# Mutating a nanobody against a G39P domain protein

The target is the replicative helicase inhibitor G39P N-terminal domain-containing protein from Leucobacter.

Target sequence: MKKSEVAKLLAIVSAFDHRRVAAEHVEAWAAVIGHLPFGDAEEAVRRHLQTSHEWLMPVHVVEGVAALRRERAWEPPVLTPEERQLCAAAGVPAEEFVERRDEPGWVDHLRGKWLGIEQ

Starting nanobody, numbered sequentially: QVQLVESGGGSVQAGGSLRLSCAASGYISDDYAYAWFRQAPGKGDERVAVIASSLGLRNYADSVKGRFTISQDNAKNTVYLQMNSLKPEDTALYYCASEGVDEDGDYTENWGQGTQVTVSS

Backbone model:
Amino acid sequence: MKKSEVAKLLAIVSAFDHRRVAAEHVEAWAAVIGHLPFGDAEEAVRRHLQTSHEWLMPVHVVEGVAALRRERAWEPPVLTPEERQLCAAAGVPAEEFVERRDEPGWVDHLRGKWLGIEQ
Amino acid sequence: QVQLVESGGGSVQAGGSLRLSCAASGYISDDYAYAWFRQAPGKGDERVAVIASSLGLRNYADSVKGRFTISQDNAKNTVYLQMNSLKPEDTALYYCASEGVDEDGDYTENWGQGTQVTVSS
Repeated sequence: MKKSEVAKLLAIVSAFDHRRVAAEHVEAWAAVIGHLPFGDAEEAVRRHLQTSHEWLMPVHVVEGVAALRRERAWEPPVLTPEERQLCAAAGVPAEEFVERRDEPGWVDHLRGKWLGIEQ
Repeated sequence: QVQLVESGGGSVQAGGSLRLSCAASGYISDDYAYAWFRQAPGKGDERVAVIASSLGLRNYADSVKGRFTISQDNAKNTVYLQMNSLKPEDTALYYCASEGVDEDGDYTENWGQGTQVTVSS
């Protein structure tokens, strides 16, 4: 992120905890968080201000961004061998199956359509 | 580079309501944070409310929670303080402040001159 974006984050933090902000603080924070994307750092600041009484330090931004990245890397379970076989037989994309497998009756309808699987 | 002008102050009886406005002009960004402060006679400054609309965040001093509401109208570049259930101890000079970055990207803060609120019993 740009140095001006670090200054924006510090302005928000200062508005909530009344800390003084000078050019040396912007430089010090830029040295720790400047490599992070602004959008992620902004969300980490928002979450911290909403959920914590701790004095916000640059490390909280780093840790908050790491948590956001772990959340984005999470994926739903892949299909079981039986579900994969049903998708192949019915011509249903795996992505659609994952979205719809919890709809009442939908999986049973797919099985009924391909009679030799359900029966 | 931001100018802040408060209005809406005046005299009101205890239990009454007032709405303060803080009109911002000059270089304005959506990411500015705004605060309302008050200074009562013989007392130091108290930050009564803060808003950072870009983050959807607000906070209030304990002394005004449930009675005061800060809000922002970006189309008008105006921040409001709705003050309900006013008490004599709310009597003070109320002023707004902004924090953000200027046109050059450097940290900046700005202060208004204030508007007087007087609550009589």

All structures and binding effects here are computed, and none has been tested experimentally.

Step 1. Ala33Tyr + Glu99Tyr + Tyr107Phe + Thr108Val. Binder Ala33 grazes target Ala15, while Glu99 contacts Ala11 and hydrogen-bonds to Ser14 and the Ala15 backbone. Tyr107 meets target Ala11 and Val21, and Thr108 has no lasting contact. From what the model says, this set likely enhances binding greatly, and it becomes the reference. Tyr33 now covers target Ala11 and Ile12. Tyr99 lies over Ala11, Ser14 and Ala15, trading the old hydrogen bonds for one to His18. Phe107 adds target Leu10 and Ser14, while Val108 stays clear. Aromatic rings plausibly suit this largely nonpolar helix face, though no mutation can be credited alone.

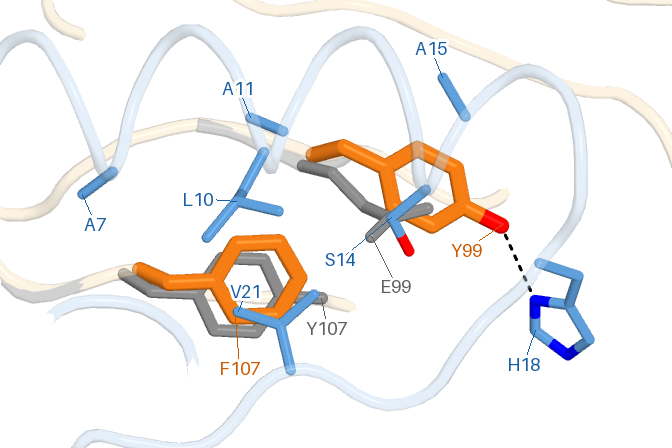
Glu99Tyr and Tyr107Phe near target Leu10, Ala11, Ser14 and His18, with old side chains gray, new ones orange and target residues blue. The close-ups each come from a single predicted structure, whose polar contacts are dashed; the description keeps to bonds found in a majority of the models.

Step 2. Tyr33His + Leu57Asn + Tyr99Phe + Val101Ile. Besides the two new tyrosines, this changes Leu57, which touches target Phe16, Arg46, Leu49 and Gln50, and Val101, which touches Ala7 and Lys8. The predicted annotation is strongly affinity-reducing, so the reference stays. The variant has no reliable placement, leaving its contacts unknown. Phe99 cannot hydrogen-bond to target His18, and Asn57 may be too polar for Phe16.

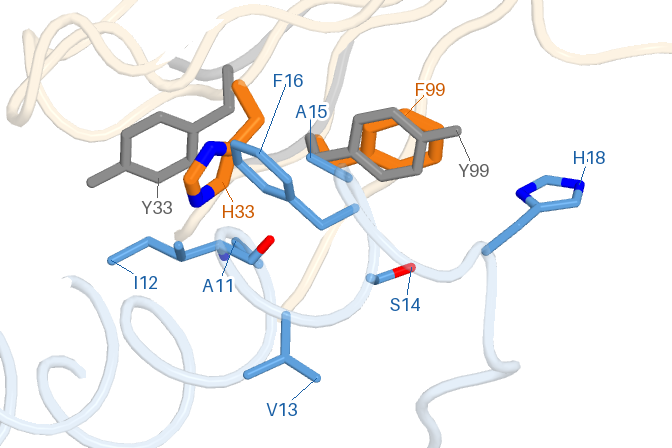
Tyr33His and Tyr99Phe overlaid on the reference pose near target Ile12 and His18.

Step 3. Val50Ala + Leu55Tyr + Asn59Leu + Gly105Lys. Val50 touches target Ala15 and, like Asn59, Phe16. Leu55 rests against target Ile12, Glu42 and Arg46, and Gly105 skims Ser4 and Ala7. With these in place, the target is predicted to be engaged far worse than by the reference, which stands. The pose is uncertain, but Ala50 may leave a gap beside target Phe16.

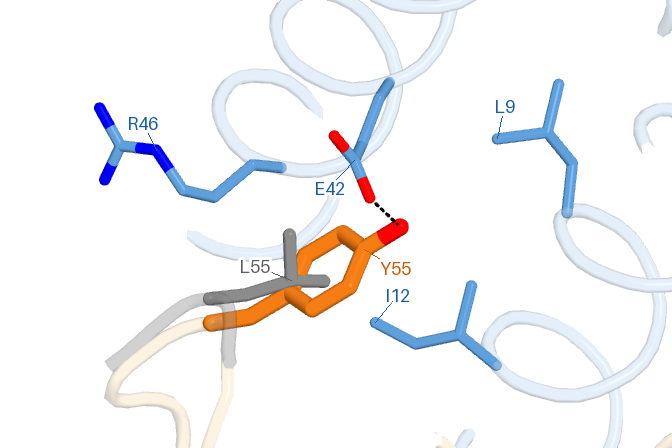
Leu55Tyr near target Ile12, Glu42 and Arg46.

Step 4. Leu57Lys + Val101Gln + Glu109Tyr. Leu57 borders target Phe16 and Arg46, Val101 meets Ala7 and Lys8, and Glu109 brushes Ser14 and His18. In this variant, the modeled interaction is greatly weakened, and the set is dropped. No dependable complex emerges. Lys57 could be repelled by target Arg46, and Gln101 makes a nonpolar contact polar.

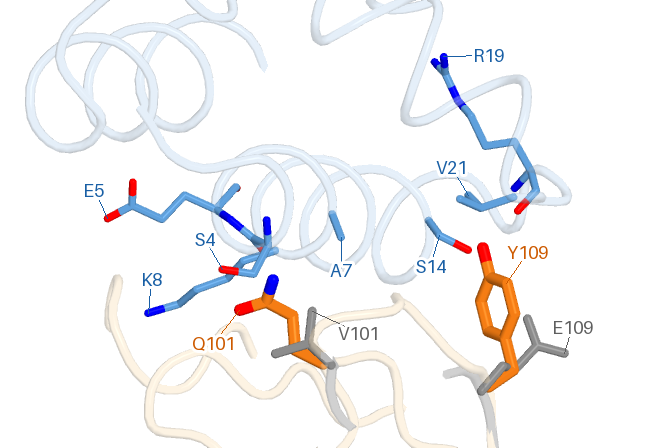
Glu109Tyr and Val101Gln overlaid on the reference pose near target Ala7, Lys8 and Ser14.

Step 5. Tyr33Lys + Val50Gln + Leu55Gly + Gly105Asn. The first three old residues cover target Ala11, Ile12, Ala15 and Phe16 between them, while Gly105 is peripheral. The model says this likely diminishes binding sharply, so the reference holds. The placement is unresolved, perhaps because so much hydrophobic cover goes at once.

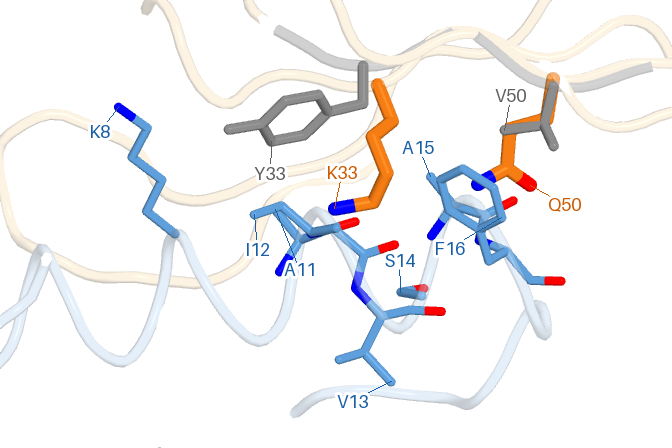
Tyr33Lys and Val50Gln overlaid on the reference pose near target Ile12 and Phe16.

Step 6. Tyr33Phe + Ala35Ser + Val101Thr + Phe107Leu. Tyr33 and Phe107 share target Ala11, Ala35 grazes Ala15, and Val101 meets Ala7. The computed annotation is strongly affinity-reducing, and nothing carries forward. Without a trustworthy pose the cause is unclear, but even conservative changes may add up.

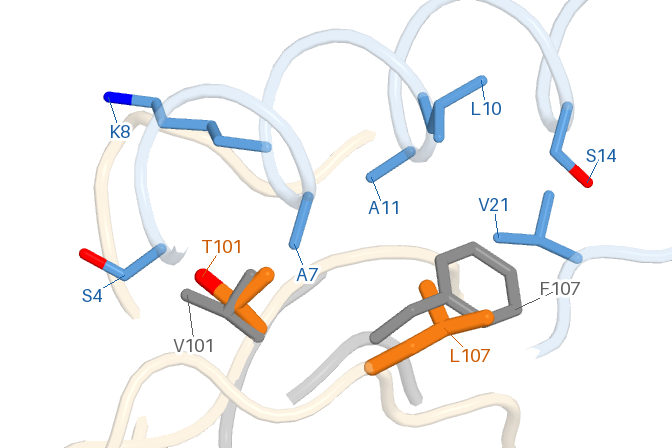
Phe107Leu and Val101Thr overlaid on the reference pose near target Ala7, Leu10 and Val21.

Step 7. Tyr33Trp + Val50Pro + Leu55Val + Phe107Asp. Tyr33 and Leu55 flank target Ile12, Val50 touches Phe16, and Phe107 reaches Leu10 and Val21. With these in place, predicted engagement falls far below the reference, which remains. The pose is undetermined. Proline could distort the binder strand, and Asp107 brings charge to a greasy patch.

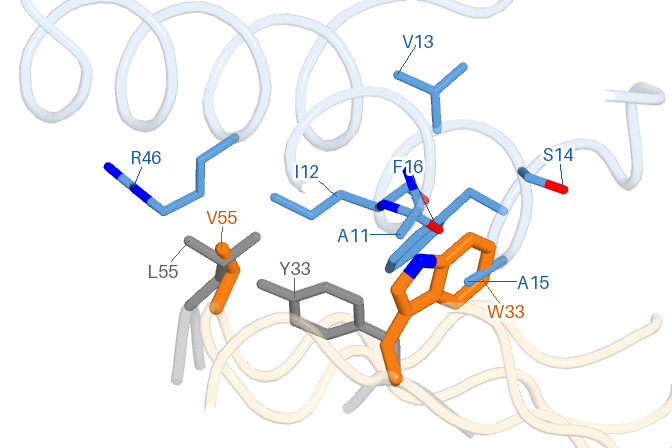
Tyr33Trp and Leu55Val overlaid on the reference pose near target Ile12 and Arg46.

Step 8. Tyr33Glu + Ala52Phe + Gly100Leu. Tyr33 covers target Ala11 and Ile12, Ala52 abuts Phe16, and Gly100 skims Ala11. The variant's modeled interaction is much weakened, and it is discarded. Its placement is doubtful. Glutamate is a poor match for nonpolar neighbors, and the larger side chains may lack room.

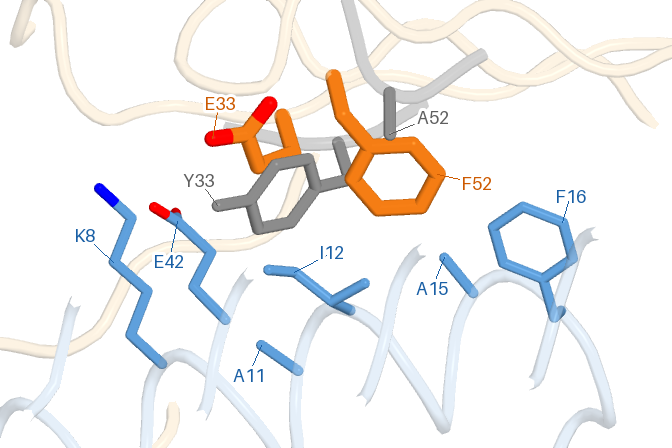
Tyr33Glu and Ala52Phe near target Ala11, Ile12 and Phe16.

Step 9. Tyr99Trp + Val101Ile + Phe107Ala + Glu109Tyr. These CDR3 residues line the target from Ala7 to Val21, with Tyr99 bonded to His18. According to the model, binding likely drops steeply, so the reference is kept. No convincing pose forms. Trp99 lacks the hydrogen-bonding hydroxyl, and Ala107 probably uncovers target Leu10 and Val21.

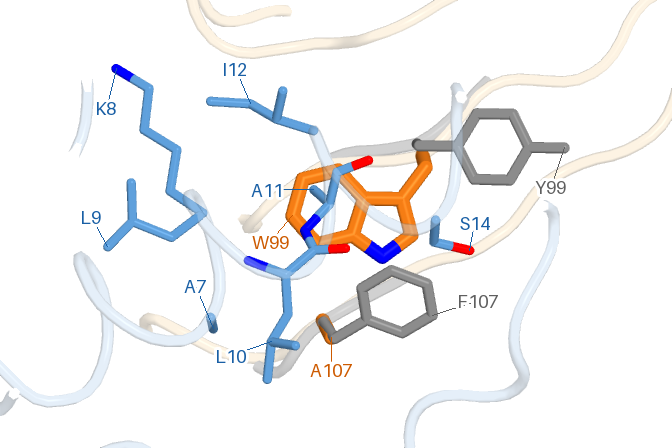
Tyr99Trp and Phe107Ala overlaid on the reference pose near target Leu10, Ala11 and Ser14.

Step 10. Ala35Gly + Leu55Tyr + Gly105Tyr + Phe107Arg. Ala35 and Gly105 lightly touch target Ala15 and Ala7 respectively, while Leu55 meets Ile12 and Phe107 meets Leu10. The predicted annotation is strongly affinity-reducing, leaving the reference unchanged. The pose is unreliable, but Arg107 may be too polar for its site.

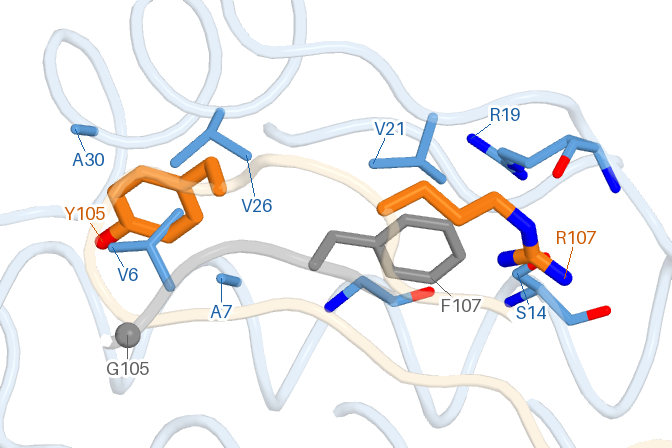
Phe107Arg and Gly105Tyr overlaid on the reference pose near target Ala7, Leu10 and Val21.

Step 11. Ser29Thr + Tyr32Thr + Ser54Asn. None of these CDR1 and CDR2 residues touches the target consistently. With them mutated, the target is predicted to be engaged better, and this variant becomes the reference. Asn54 just reaches target Glu42, while both threonines stay clear. The contacts do not explain the gain, which might come from loop shape.

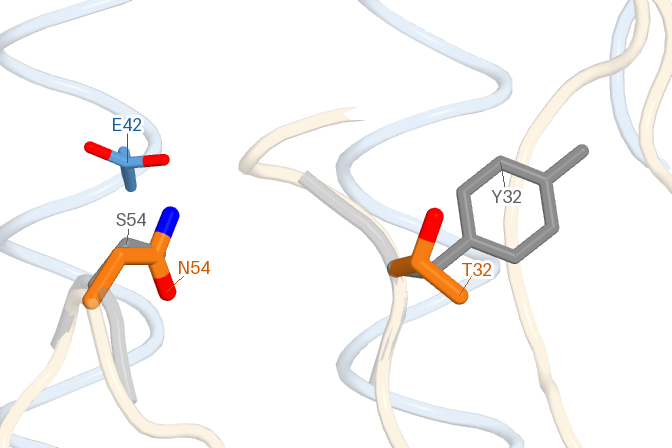
Ser54Asn and Tyr32Thr with target Glu42.

Step 12. Tyr33Gln + Leu55Met + Phe107His. Tyr33 and Leu55 share target Ile12, and Phe107 spans Leu10, Ala11, Ser14 and Val21. In this variant, the computed interaction is greatly weakened, so the step 11 reference stays. The complex is poorly defined. Glutamine and histidine may cover this surface less well than the larger rings.

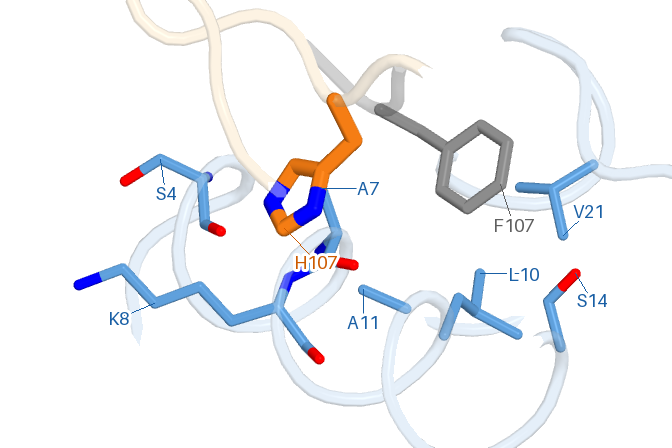
Phe107His overlaid on the reference pose near target Leu10, Ala11 and Val21.

Step 13. Asp31Ser + Val101Leu + Phe107Leu. Asp31 forms a salt bridge with target Lys8, though it also lies near the like-charged Glu42. Val101 touches target Lys8 too, and Phe107 touches Leu10. The model says binding likely diminishes greatly, and the set is dropped. No pose is dependable. Losing the salt bridge may matter, as may Phe107Leu, shared with step 6.

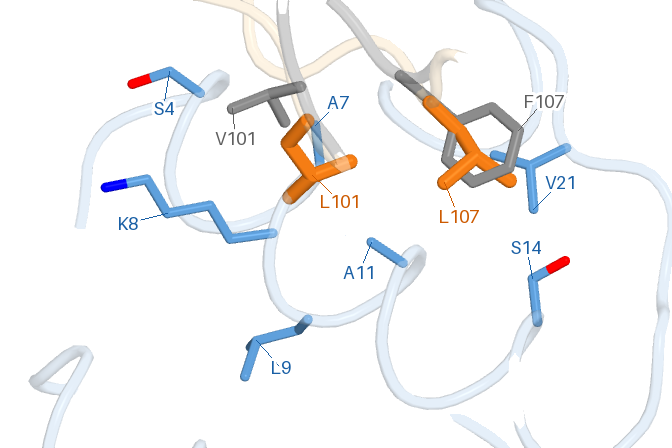
Phe107Leu and Val101Leu overlaid on the reference pose near target Lys8, Ala11 and Val21.

Step 14. Leu55Arg + Tyr99His + Phe107Gln. Leu55 sits by target Glu42 and Arg46, while Tyr99 and Phe107 cover Ala11 and Ser14. The computed annotation is strongly affinity-reducing, and the reference holds. The placement is uncertain. Any attraction of Arg55 to target Glu42 could be offset by Arg46, and both CDR3 sites become more polar.

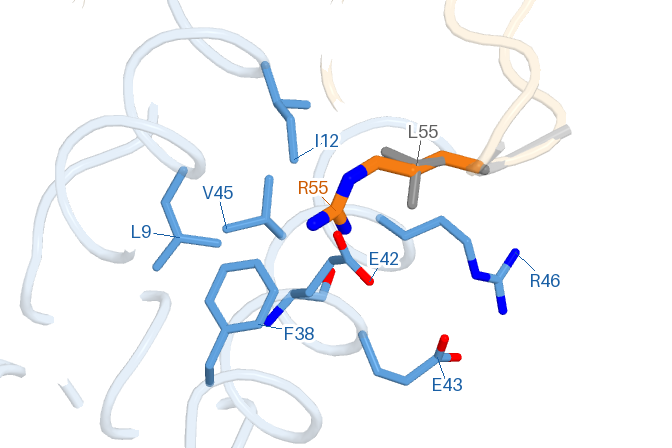
Leu55Arg overlaid on the reference pose near target Ile12, Glu42 and Arg46.

Step 15. Asp31Tyr + Val50Met + Leu55Tyr + Glu109Thr. The old residues touch target Lys8, Phe16, Ile12 and, faintly, Ser14, respectively. With these mutations, predicted engagement is far worse than for the reference, which is retained. No firm pose appears. The salt bridge cannot form, and Tyr55, also in steps 3 and 10, may be too bulky.

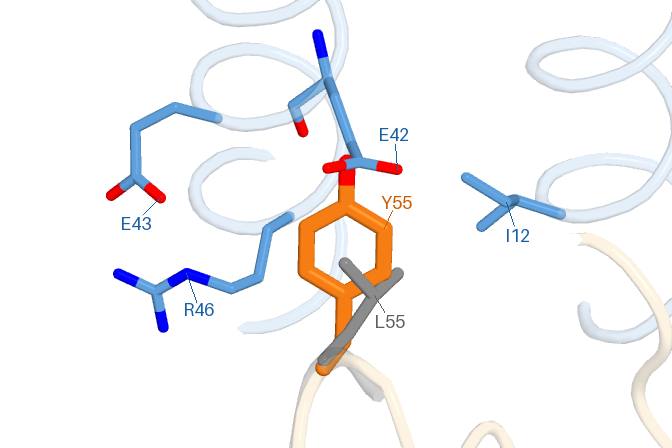
Leu55Tyr overlaid on the reference pose near target Ile12, Glu42 and Arg46.

Step 16. Tyr33His + Tyr99Trp + Gly100Ile + Gly105Arg. Both tyrosines lie on target Ala11, which Gly100 grazes, and Gly105 skims Ser4 and Ala7. The variant's modeled interaction is much weakened, and it is set aside. The pose is unresolved. Replacing both glycines could reshape CDR3 just as both rings change.

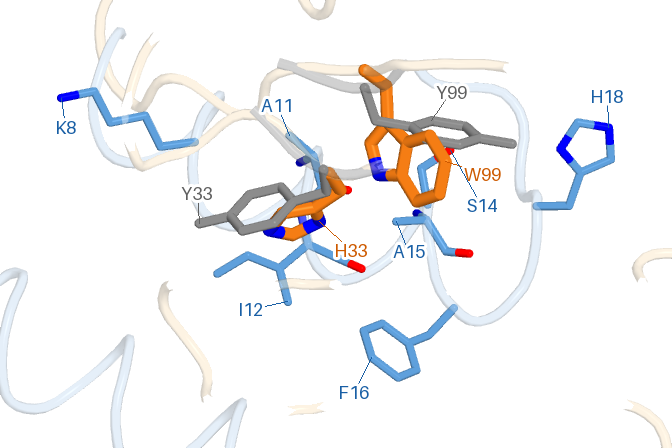
Tyr99Trp and Tyr33His overlaid on the reference pose near target Ala11, Ile12 and His18.

Step 17. Asp31Glu + Leu55Asp + Asn59Trp. Asp31 pairs with target Lys8, Leu55 meets Ile12 and Glu42, and Asn59 touches Phe16. From what the model says, binding likely falls sharply, so the reference stands. The placement is doubtful. Asp55 may be repelled by target Glu42, and Trp59 may crowd Phe16.

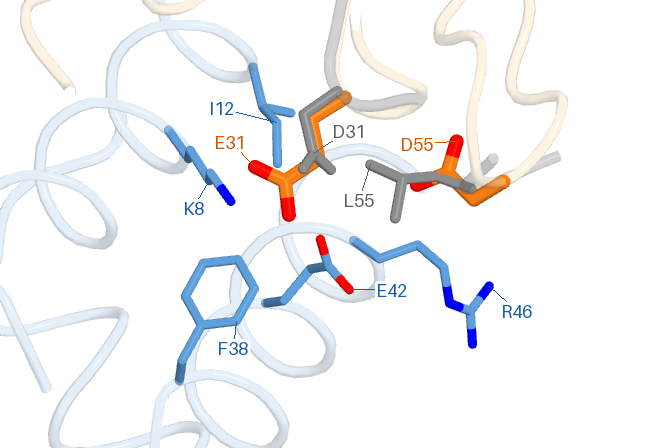
Leu55Asp and Asp31Glu overlaid on the reference pose near target Lys8, Ile12 and Glu42.

The best design is the step 11 reference, carrying Ser29Thr + Tyr32Thr + Ala33Tyr + Ser54Asn + Glu99Tyr + Tyr107Phe + Thr108Val. It has a confidently modeled interface and is predicted to bind far better than the starting nanobody.

Final sequence: QVQLVESGGGSVQAGGSLRLSCAASGYITDDTYYAWFRQAPGKGDERVAVIASNLGLRNYADSVKGRFTISQDNAKNTVYLQMNSLKPEDTALYYCASYGVDEDGDFVENWGQGTQVTVSS

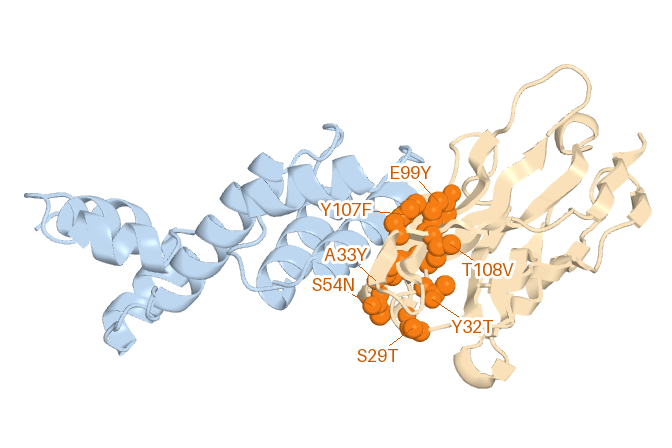
The final complex, with the target pale blue, the binder pale orange and side chains that differ from the start as orange spheres.

The predictions favor aromatic cover for the target's Leu10 to Ala15 helix face: binder Tyr33 over Ala11 and Ile12, Tyr99 reaching His18 with a hydrogen bond, and Phe107 against Leu10 and Val21. Target Phe16 is surrounded by binder Val50, Ala52, Leu57 and Asn59, all small to medium in size, and by Arg47, which hydrogen-bonds to the Ala15 and Phe16 backbone. Binder Phe37 and Trp111 rest against target His18. The favored design also keeps aliphatic Leu55 by target Ile12, compact Val101 by Ala7, and acidic Asp31 opposite Lys8.

The predictions argue against putting charged or polar groups at the nonpolar contacts, adding bulk around target Phe16, or losing the Lys8 salt bridge. Because every step combines mutations, these are inferences about sets. Once the aromatic cover is in place, the only further predicted gain comes from leaving the contact residues intact and changing their neighbors.